The target is a DUF3862 domain-containing protein from Paenibacillus.

Target sequence: MESPSGNTGSAEKVEITKEKYDKINNGMTYKEIIKIVGGKGETITETGEEGSDLHGIGVMYRGKGEVGASATFIFVGDKLQAKSQFGLQ

Starting nanobody, numbered sequentially along the chain: QVQLQESGGGLVQAGGSLRLSCAVSGITSNIDNAYWYRQAPGKQRELVAIILSSGYAFYADSAKGRFTISRDNTKNTVYLQMDNLKPEDTAVYYCNAQYRGRDYWGQGTQVTVSS

A model of the two together, with the target as the first chain:
């Protein structure tokens, strides 16, 4: 019998759902995607000089769904150019 | 109907090379973006390399300097050249290609790197 539930203080959620993934479209900025998902993802690749039209980053979010579900977003010049996902629900 | 078939996997000693191919059939225009993923036994599937329709390529840190993704639009084929292979590269490698707004996946090709 018991026990009291603790309210632990983490509010950050960085998981992505298929619904959120489907709202993200080419041409969006990373800042816009952060607002949709609720936080930054993990940068998994980066090339070029920050601020240039050729600066590229790839960002991964883990997600809800199958084991290992995730999404990857590729930005060039701070504009989304590609997205891919595995297993999201 | 769009189909992807990976090939080129096999057994190779550490330090060796393999070239993977992903042939895309059932299309009448170029593939959009393409990706190589891999999955080792008991591990989560992870991205290896990406090539955009523009030809721009990106690599996970584990692949940089050793792997090269490329594409040949006249053959509707995406390649992954893998050099200086290590035992930790042992995995099933999957091709993911995008065409007319849809994603397609191959069944994978096994790469085994022995020490």
């Amino acid at each position: 019998m018991e026990s009291p539930s603790g309210n632990t203080g983490s509010a950050e959620k960085v998981e992505i759902t298929k619904e959120k993934y489907d709202k993200i479209n080419n041409g969006m900025t990373y800042k816009e995607i952060i607002k949709i998902v609720g936080g930054k993802g993990e940068t998994i690749t980066e090339t070029g000089e920050e601020g240039s039209d050729l600066h590229g980053i790839g960002v991964m979010y883990r997600g809800k769904g199958e084991v290992g579900a995730s999404a990857t977003f590729i930005f060039v010049g701070d504009k989304l150019q590609a997205k891919s996902q595995f297993g999201l629900q | 109907q769009v189909q992807l078939q990976e090939s080129g996997g096999g057994l190779v000693q550490a330090g060796g090379s393999l070239r993977l191919s992903c042939a895309v059939s059932g299309i009448t225009s170029n593939i959009d973006n393409a990706y190589w993923y891999r999955q080792a036994p008991g591990k989560q599937r992870e991205l290896v390399a990406i090539i955009l329709s523009s030809g721009y390529a990106f690599y996970a840190d584990s692949a940089k300097g050793r792997f090269t993704i490329s594409r040949d639009n006249t053959k509707n084929t995406v390649y992954l050249q893998m050099d200086n292979l290590k035992p930790e590269d042992t995995a099933v490698y999957y091709c993911n290609a995008q065409y007319r707004g849809r994603d397609y996946w191959g069944q994978g090709t096994q790469v085994t790197v022995s020490s």

Every structure and effect on binding here is computed rather than measured.

## Step 1: Y35L and N96T

Problem. The binder's Tyr35, in CDR1, hydrogen-bonds to the backbone of target Lys83 and rests against Ser84. Its Asn96, in CDR3, hydrogen-bonds to that serine. Do Y35L and N96T hurt binding?

Solution. No, predicted binding is essentially unchanged, and the starting nanobody remains the working design. Leu35 still touches the serine, Thr96 makes no steady contact, and binder Asn33 leaves target Ala82. The two lost hydrogen bonds appear dispensable here.

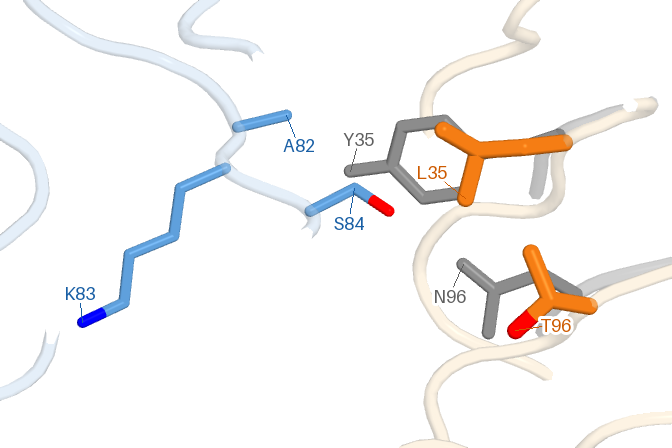
Y35L and N96T near target Ala82, Lys83 and Ser84, with old side chains gray, new ones orange and target residues blue. Here and below, any dashes link polar atoms that lie close in one sampled model; the text goes by what most predictions agree on, which may be fewer bonds.

## Step 2: Y35L and I50V

Problem. Y35L now accompanies I50V, which shortens a CDR2 isoleucine lying against target Ile74. Does this variant hold the target more tightly?

Solution. Seemingly not; its modelled grip loosens. Leu35 keeps only its contact with target Ser84, and Val50 still meets Ile74. Since Y35L was tolerated in step 1, the smaller valine may be underfilling a hydrophobic contact, though it is not tested alone.

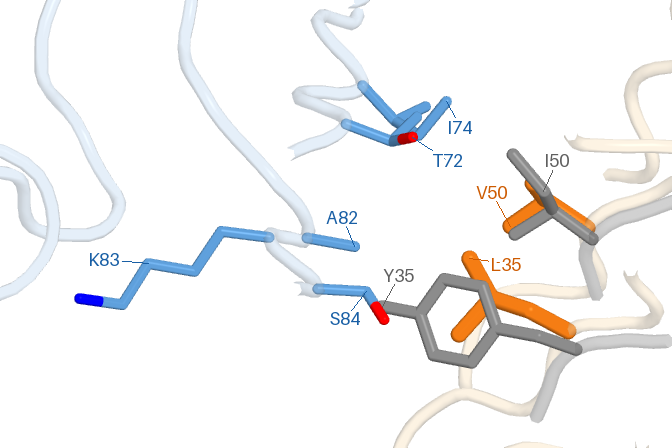
Y35L and I50V near target Thr72, Ile74, Lys83 and Ser84.

## Step 3: F58L and D103N

Problem. The binder's Phe58, in CDR2, covers target Thr45, Thr47, Gly56, Ile74 and Val76. Its Asp103, in CDR3, has no steady partner. Estimate whether F58L with D103N improves, impairs or maintains binding.

Solution. It likely improves binding, and this becomes the working design. Leu58 trades target Val76 for Ile57. Asn103 touches target Ser84 and bonds to the Lys83 backbone, while binder Asn96 and Gln98 lose their bonds to those residues. Leucine may fit the strand surface better, and asparagine can donate a hydrogen bond where aspartate cannot, but their contributions cannot be separated.

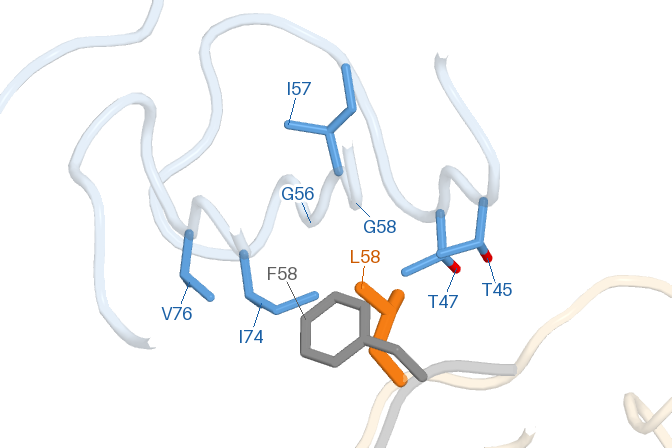
F58L near target Thr45, Thr47, Gly56, Ile57, Ile74 and Val76.

## Step 4: N33H and Y35N

Problem. In CDR1, Asn33 bonds to the backbone of target Gln81 and touches Ala82, while Tyr35 engages Lys83 and Ser84. Do N33H and Y35N improve complementarity?

Solution. No, predicted binding worsens. His33 keeps target Ala82 but shifts its bond to the Lys83 backbone, and Asn35 only grazes Ser84. Either mutation could disturb the fit along this strand.

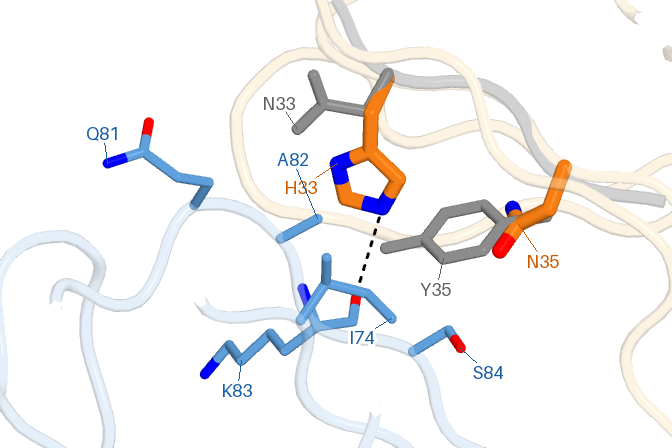
N33H and Y35N near target Gln81, Ala82, Lys83 and Ser84.

## Step 5: Y56H

Problem. The binder's Tyr56, in CDR2, bonds to the backbones of target Leu54 and Gly56 and lies against Leu54 and Val76. Does Y56H hurt binding?

Solution. Yes, predicted binding falls sharply. His56 retains only the contact with target Val76. A shorter, more polar ring probably neither reaches the backbone nor suits the hydrophobic surroundings.

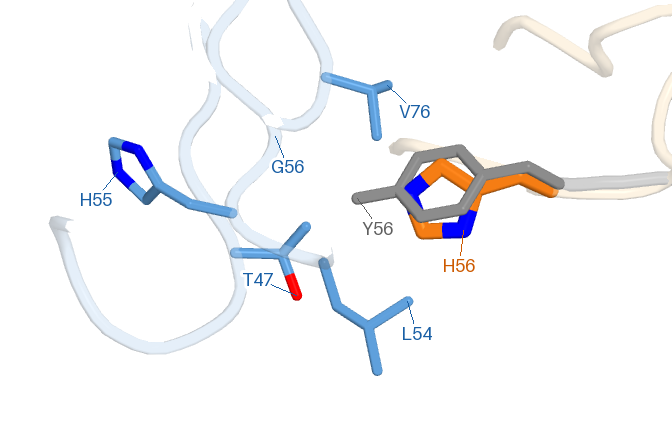
Y56H near target Leu54, Gly56 and Val76.

## Step 6: N33L and L58W

Problem. N33L replaces the binder's link to target Gln81 and Ala82. L58W enlarges the residue covering target Thr45, Thr47, Gly56, Ile57 and Ile74. Does the variant hold on more tightly?

Solution. Seemingly not; it is predicted to be far weaker, and its placement is too uncertain to read contacts from. Leucine cannot make a side-chain hydrogen bond, and tryptophan may be too bulky, so both are suspects.

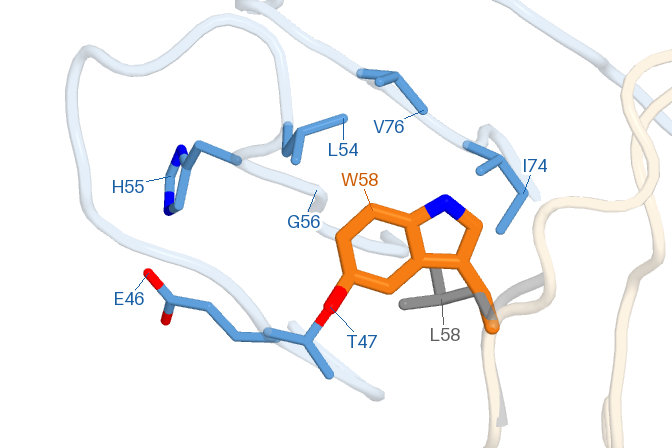
L58W near target Thr47, Gly56, Ile74 and Val76.

## Step 7: A57R and R102E

Problem. Neither Ala57 in CDR2 nor Arg102 in CDR3 steadily touches the target. Estimate the effect of A57R with R102E on binding.

Solution. Binding likely improves, and both mutations enter the working design. Neither new residue finds a steady partner, so contacts do not explain the gain. Loop shape or longer-range electrostatics could be involved.

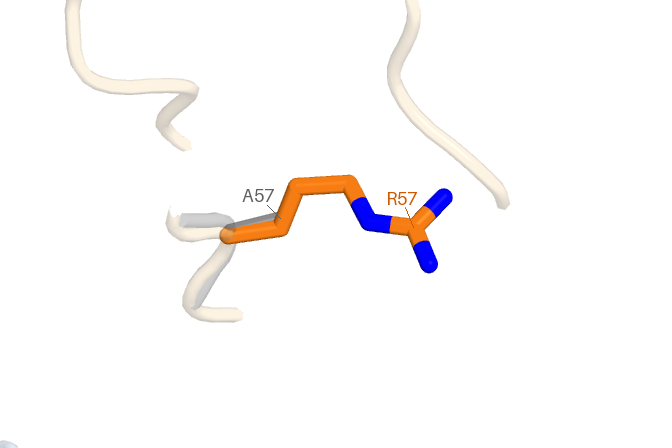
A57R, with no target residue close enough to draw.

## Step 8: L58M

Problem. The binder's Leu58 spans target Thr45, Thr47, Gly56, Ile57 and Ile74. Does L58M improve complementarity?

Solution. No, computed binding is about the same, so leucine stays. Met58 keeps all those partners except Ile74. A flexible hydrophobic chain of similar size seems an adequate substitute.

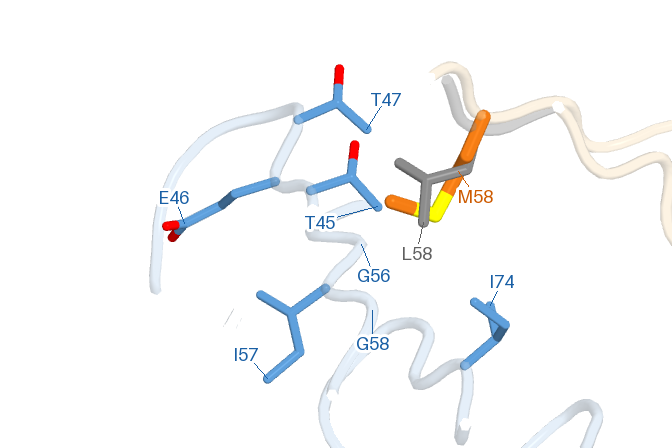
L58M near target Thr45, Thr47, Gly56, Ile57 and Ile74.

## Step 9: Y35E

Problem. Y35E puts a charge in place of the binder ring that rests on target Ser84 and bonds to the Lys83 backbone. Does it hurt binding?

Solution. No, predicted binding hardly moves, and the working design keeps tyrosine. Glu35 hydrogen-bonds to target Ser84, which may offset the lost contacts. As in step 1, this position appears not to need an aromatic ring.

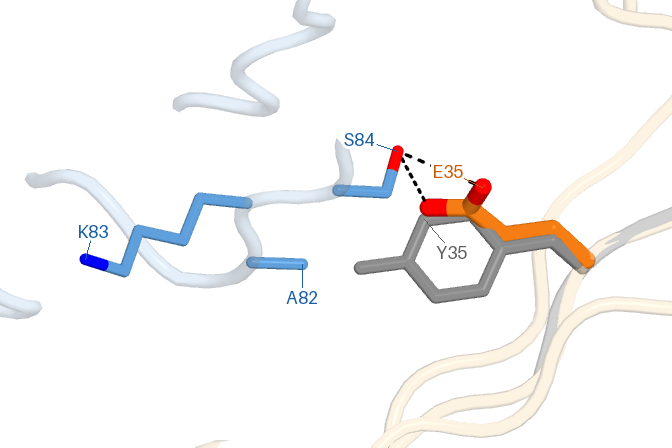
Y35E near target Ala82, Lys83 and Ser84.

## Step 10: N33L and L52S

Problem. The binder's Asn33 bonds to the backbone of target Gln81 and touches Ala82. Its Leu52, in CDR2, also leans on Gln81. Does the N33L, L52S variant grip more tightly?

Solution. Seemingly not; the predicted grip is much looser, with no reliable placement on the target. Both mutations alter partners of target Gln81. N33L also featured in step 6, which casts suspicion on it without isolating it.

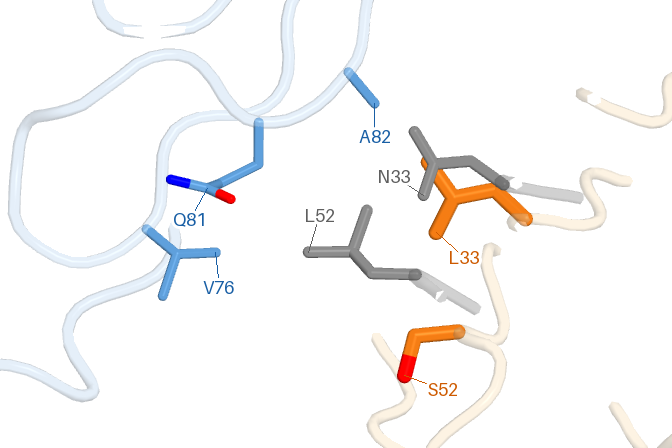
N33L and L52S near target Val76, Gln81 and Ala82.

## Step 11: I50L

Problem. The binder's Ile50 sits against target Ile74. Estimate whether I50L, which moves a branch without changing size, improves, impairs or maintains binding.

Solution. It likely impairs binding. Leu50 still meets target Ile74, but binder Asn33 loses Gln81 and Ala82, and binder Leu58 loses Ile57. New contacts by the binder's Gln98 and Trp105 do not compensate. Isoleucine's shape may help seat its neighbours.

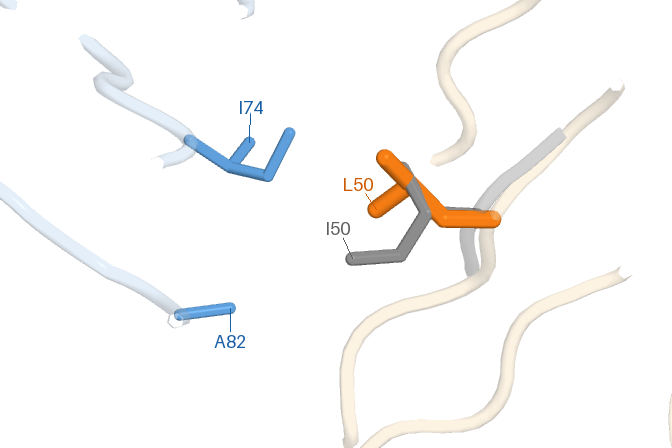
I50L near target Ile74 and Ala82.

## Step 12: N33D and I50M

Problem. N33D makes the binder's partner for target Gln81 and Ala82 acidic, and I50M gives target Ile74 an unbranched neighbour. Does complementarity improve?

Solution. No, predicted binding is far worse. Met50 keeps its contact, but Asp33 only brushes its two partners and the backbone bond is gone. Aspartate's inability to donate that bond is a plausible cause, although methionine may share the blame.

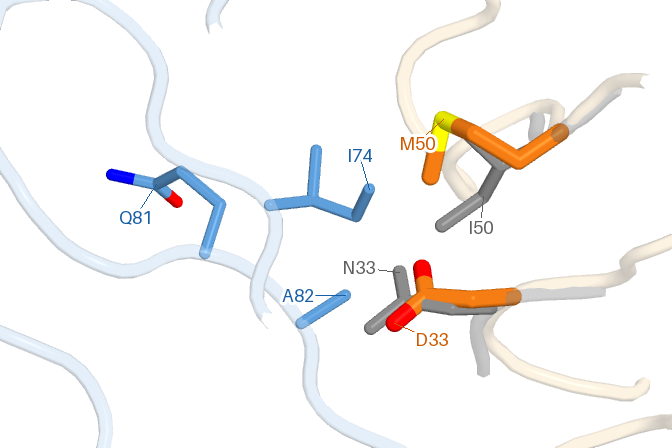
N33D and I50M near target Ile74, Gln81 and Ala82.

## Step 13: I50L and Y56S

Problem. I50L, beside target Ile74, is paired with Y56S, which removes the binder ring engaging target Leu54, Gly56 and Val76. Does the pair hurt binding?

Solution. Yes, the predicted loss is large. Leu50 keeps its contact, Ser56 has no steady partner, and binder Asn33 again disengages. The drop exceeds that of I50L alone, suggesting that serine is too small to replace tyrosine.

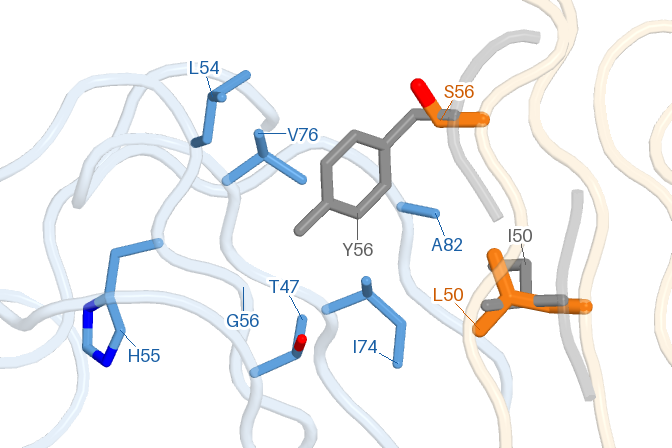
I50L and Y56S near target Leu54, Gly56, Ile74 and Val76.

## Step 14: Q98N

Problem. The binder's Gln98, in CDR3, currently has no steady target contact. Does the shorter Q98N variant hold on more tightly?

Solution. Seemingly yes; predicted binding improves, making this the working design. Asn98 bonds to the backbone of target Lys83. Binder Asn103 gains bonds to target Ser84 and the Gln85 backbone, and framework Trp105 settles against Gln85. The shorter amide probably lets CDR3 lie more snugly along this strand.

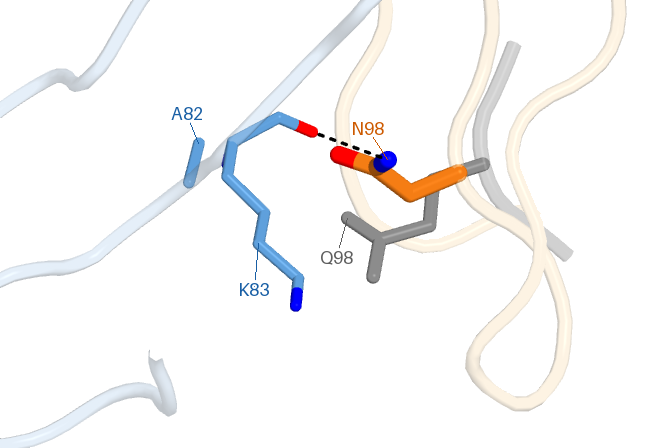
Q98N near target Ala82 and Lys83.

## Step 15: Y56L

Problem. The binder's Tyr56 now touches target Leu54, Gly56 and Val76 and bonds to the backbones of the first two. Estimate the effect of Y56L on binding.

Solution. It likely maintains binding, and tyrosine stays. Leu56 touches only target Val76, while binder Leu52 gains Ile74. Histidine kept the same lone contact in step 5 and fared far worse, so hydrophobic character may be what compensates for the missing bonds.

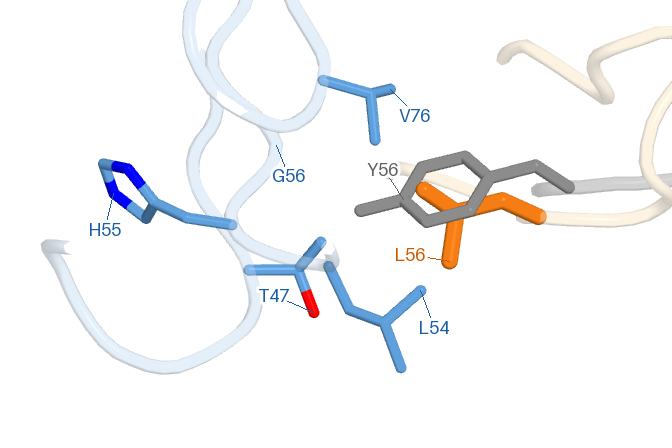
Y56L near target Leu54, Gly56 and Val76.

## Step 16: L58V and N96L

Problem. The binder's Leu58 covers the patch from target Thr45 to Ile74, and its Asn96 is again bonded to target Ser84. Do L58V and N96L improve complementarity?

Solution. No, computed binding worsens greatly. Val58 only skims target Thr45 and Ile74, and Leu96 scarcely reaches Ser84, which binder Asn103 also loses. Valine may be too short and leucine may disrupt the polar cluster; neither effect is isolated.

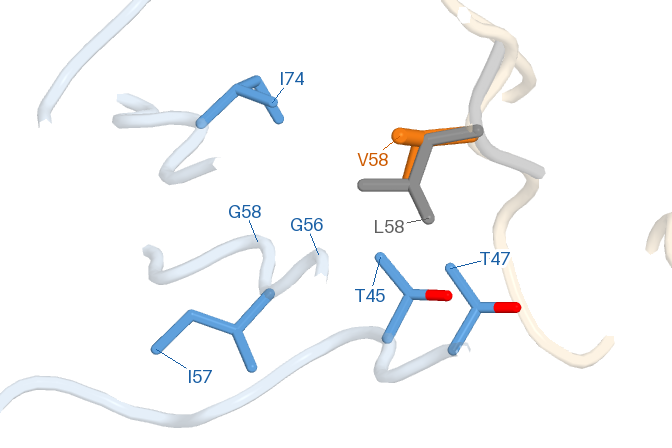
L58V near target Thr45, Thr47, Gly56, Ile57 and Ile74.

## Step 17: Y56M and N98M

Problem. Methionines replace binder Tyr56, the partner of target Leu54, Gly56 and Val76, and binder Asn98, which bonds to the Lys83 backbone. Do Y56M and N98M hurt binding?

Solution. Yes, binding is predicted to weaken. Met56 retains only target Val76, Met98 barely reaches Lys83, and binder Asn103 loses its bonds to Ser84 and Gln85. Undoing the bonds gained in step 14 could explain this, though Y56M may contribute.

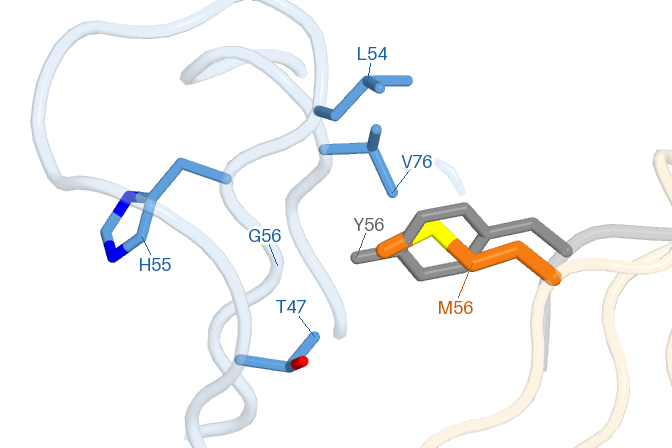
Y56M near target Leu54, Gly56 and Val76.

## Step 18: Y35K and Y56G

Problem. The binder's Tyr35 engages target Lys83 and Ser84, and its Tyr56 engages Leu54, Gly56 and Val76. Does the Y35K, Y56G variant hold on more tightly?

Solution. Seemingly not; its modelled grip loosens greatly. Lys35 keeps only target Ser84, the new glycine makes no steady contact, and binder Leu58 loses target Thr45 and Ile57. Removing a whole side chain probably undermines CDR2 packing, but the added charge may matter too.

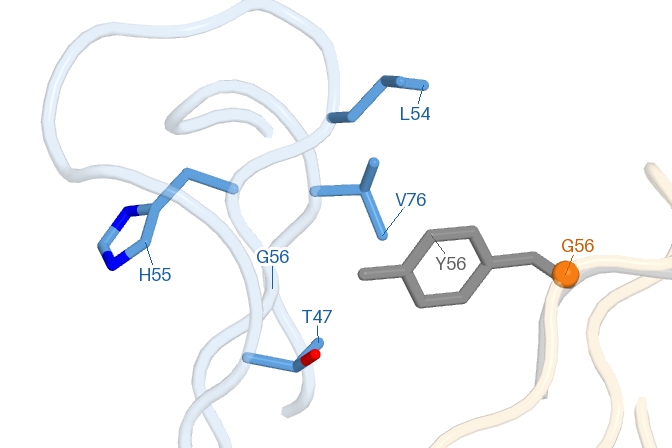
Y56G near target Leu54, Gly56 and Val76.

## Step 19: Y35L and Y56F

Problem. Y35L and Y56F remove the binder hydroxyls that bond to the target backbone, at Lys83 and at Leu54 and Gly56 respectively. Estimate their effect on binding.

Solution. They likely impair it severely, so the working design stands. Phe56 keeps the ring's packing and adds target Thr47, but Leu35 hardly touches Ser84, and binder Asn103 trades its Ser84 and Gln85 bonds for one to Lys83. Each position tolerated leucine earlier, so the large loss is not fully explained. Giving up both sets of backbone bonds at once may be too costly.

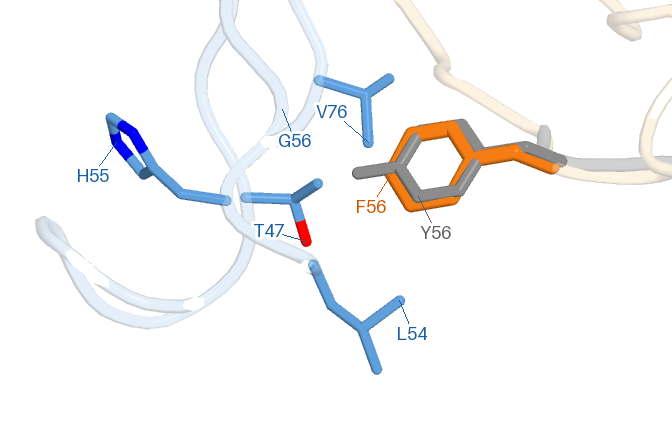
Y56F near target Thr47, Leu54, Gly56 and Val76.

## The final design

The best design is that of step 14, carrying A57R, F58L, Q98N, R102E and D103N. It has a confidently modelled interface and is predicted to bind far better than the starting nanobody.

Final sequence: QVQLQESGGGLVQAGGSLRLSCAVSGITSNIDNAYWYRQAPGKQRELVAIILSSGYRLYADSAKGRFTISRDNTKNTVYLQMDNLKPEDTAVYYCNANYRGENYWGQGTQVTVSS

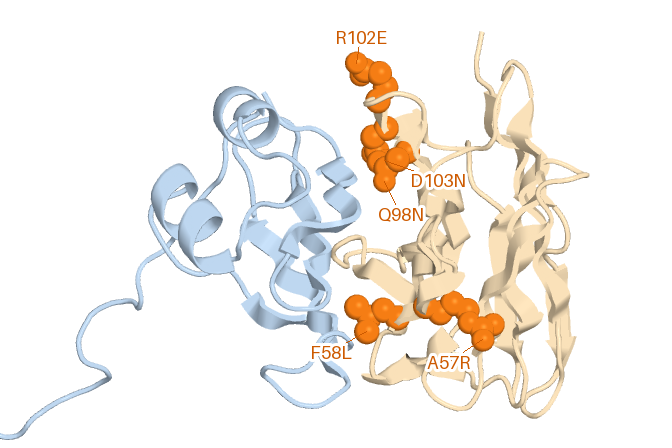
The final complex, with the target pale blue, the binder pale orange and the mutated side chains as orange spheres.

## What this target wants

On the target patch formed by Thr45, Thr47, Leu54, Gly56, Ile57, Ile74 and Val76, the predictions favor well-fitted hydrophobic side chains from CDR2: isoleucine at binder position 50, tyrosine or leucine at 56, and leucine or methionine at 58.

Along the target strand from Gln81 to Gln85, they favor short, neutral hydrogen-bonding groups, namely asparagines at binder positions 33, 98 and 103, with the clearest evidence at 98. Positions 35 and 96 tolerate some substitutions. Arg57 and Glu102 are favored as a pair, for unclear reasons.

The binder's framework completes the modelled interface, though it was never varied: Tyr37 bonds to target Thr72 and Ser84, Leu47 meets Ile44, and Arg45 and Trp105 rest against Phe86.

The predictions argue against leucine at binder position 50 and against histidine or very small residues at 56. On evidence from paired mutations only, they also discourage replacing Asn33, putting valine or tryptophan at 58, and removing the hydroxyls of Tyr35 and Tyr56 together.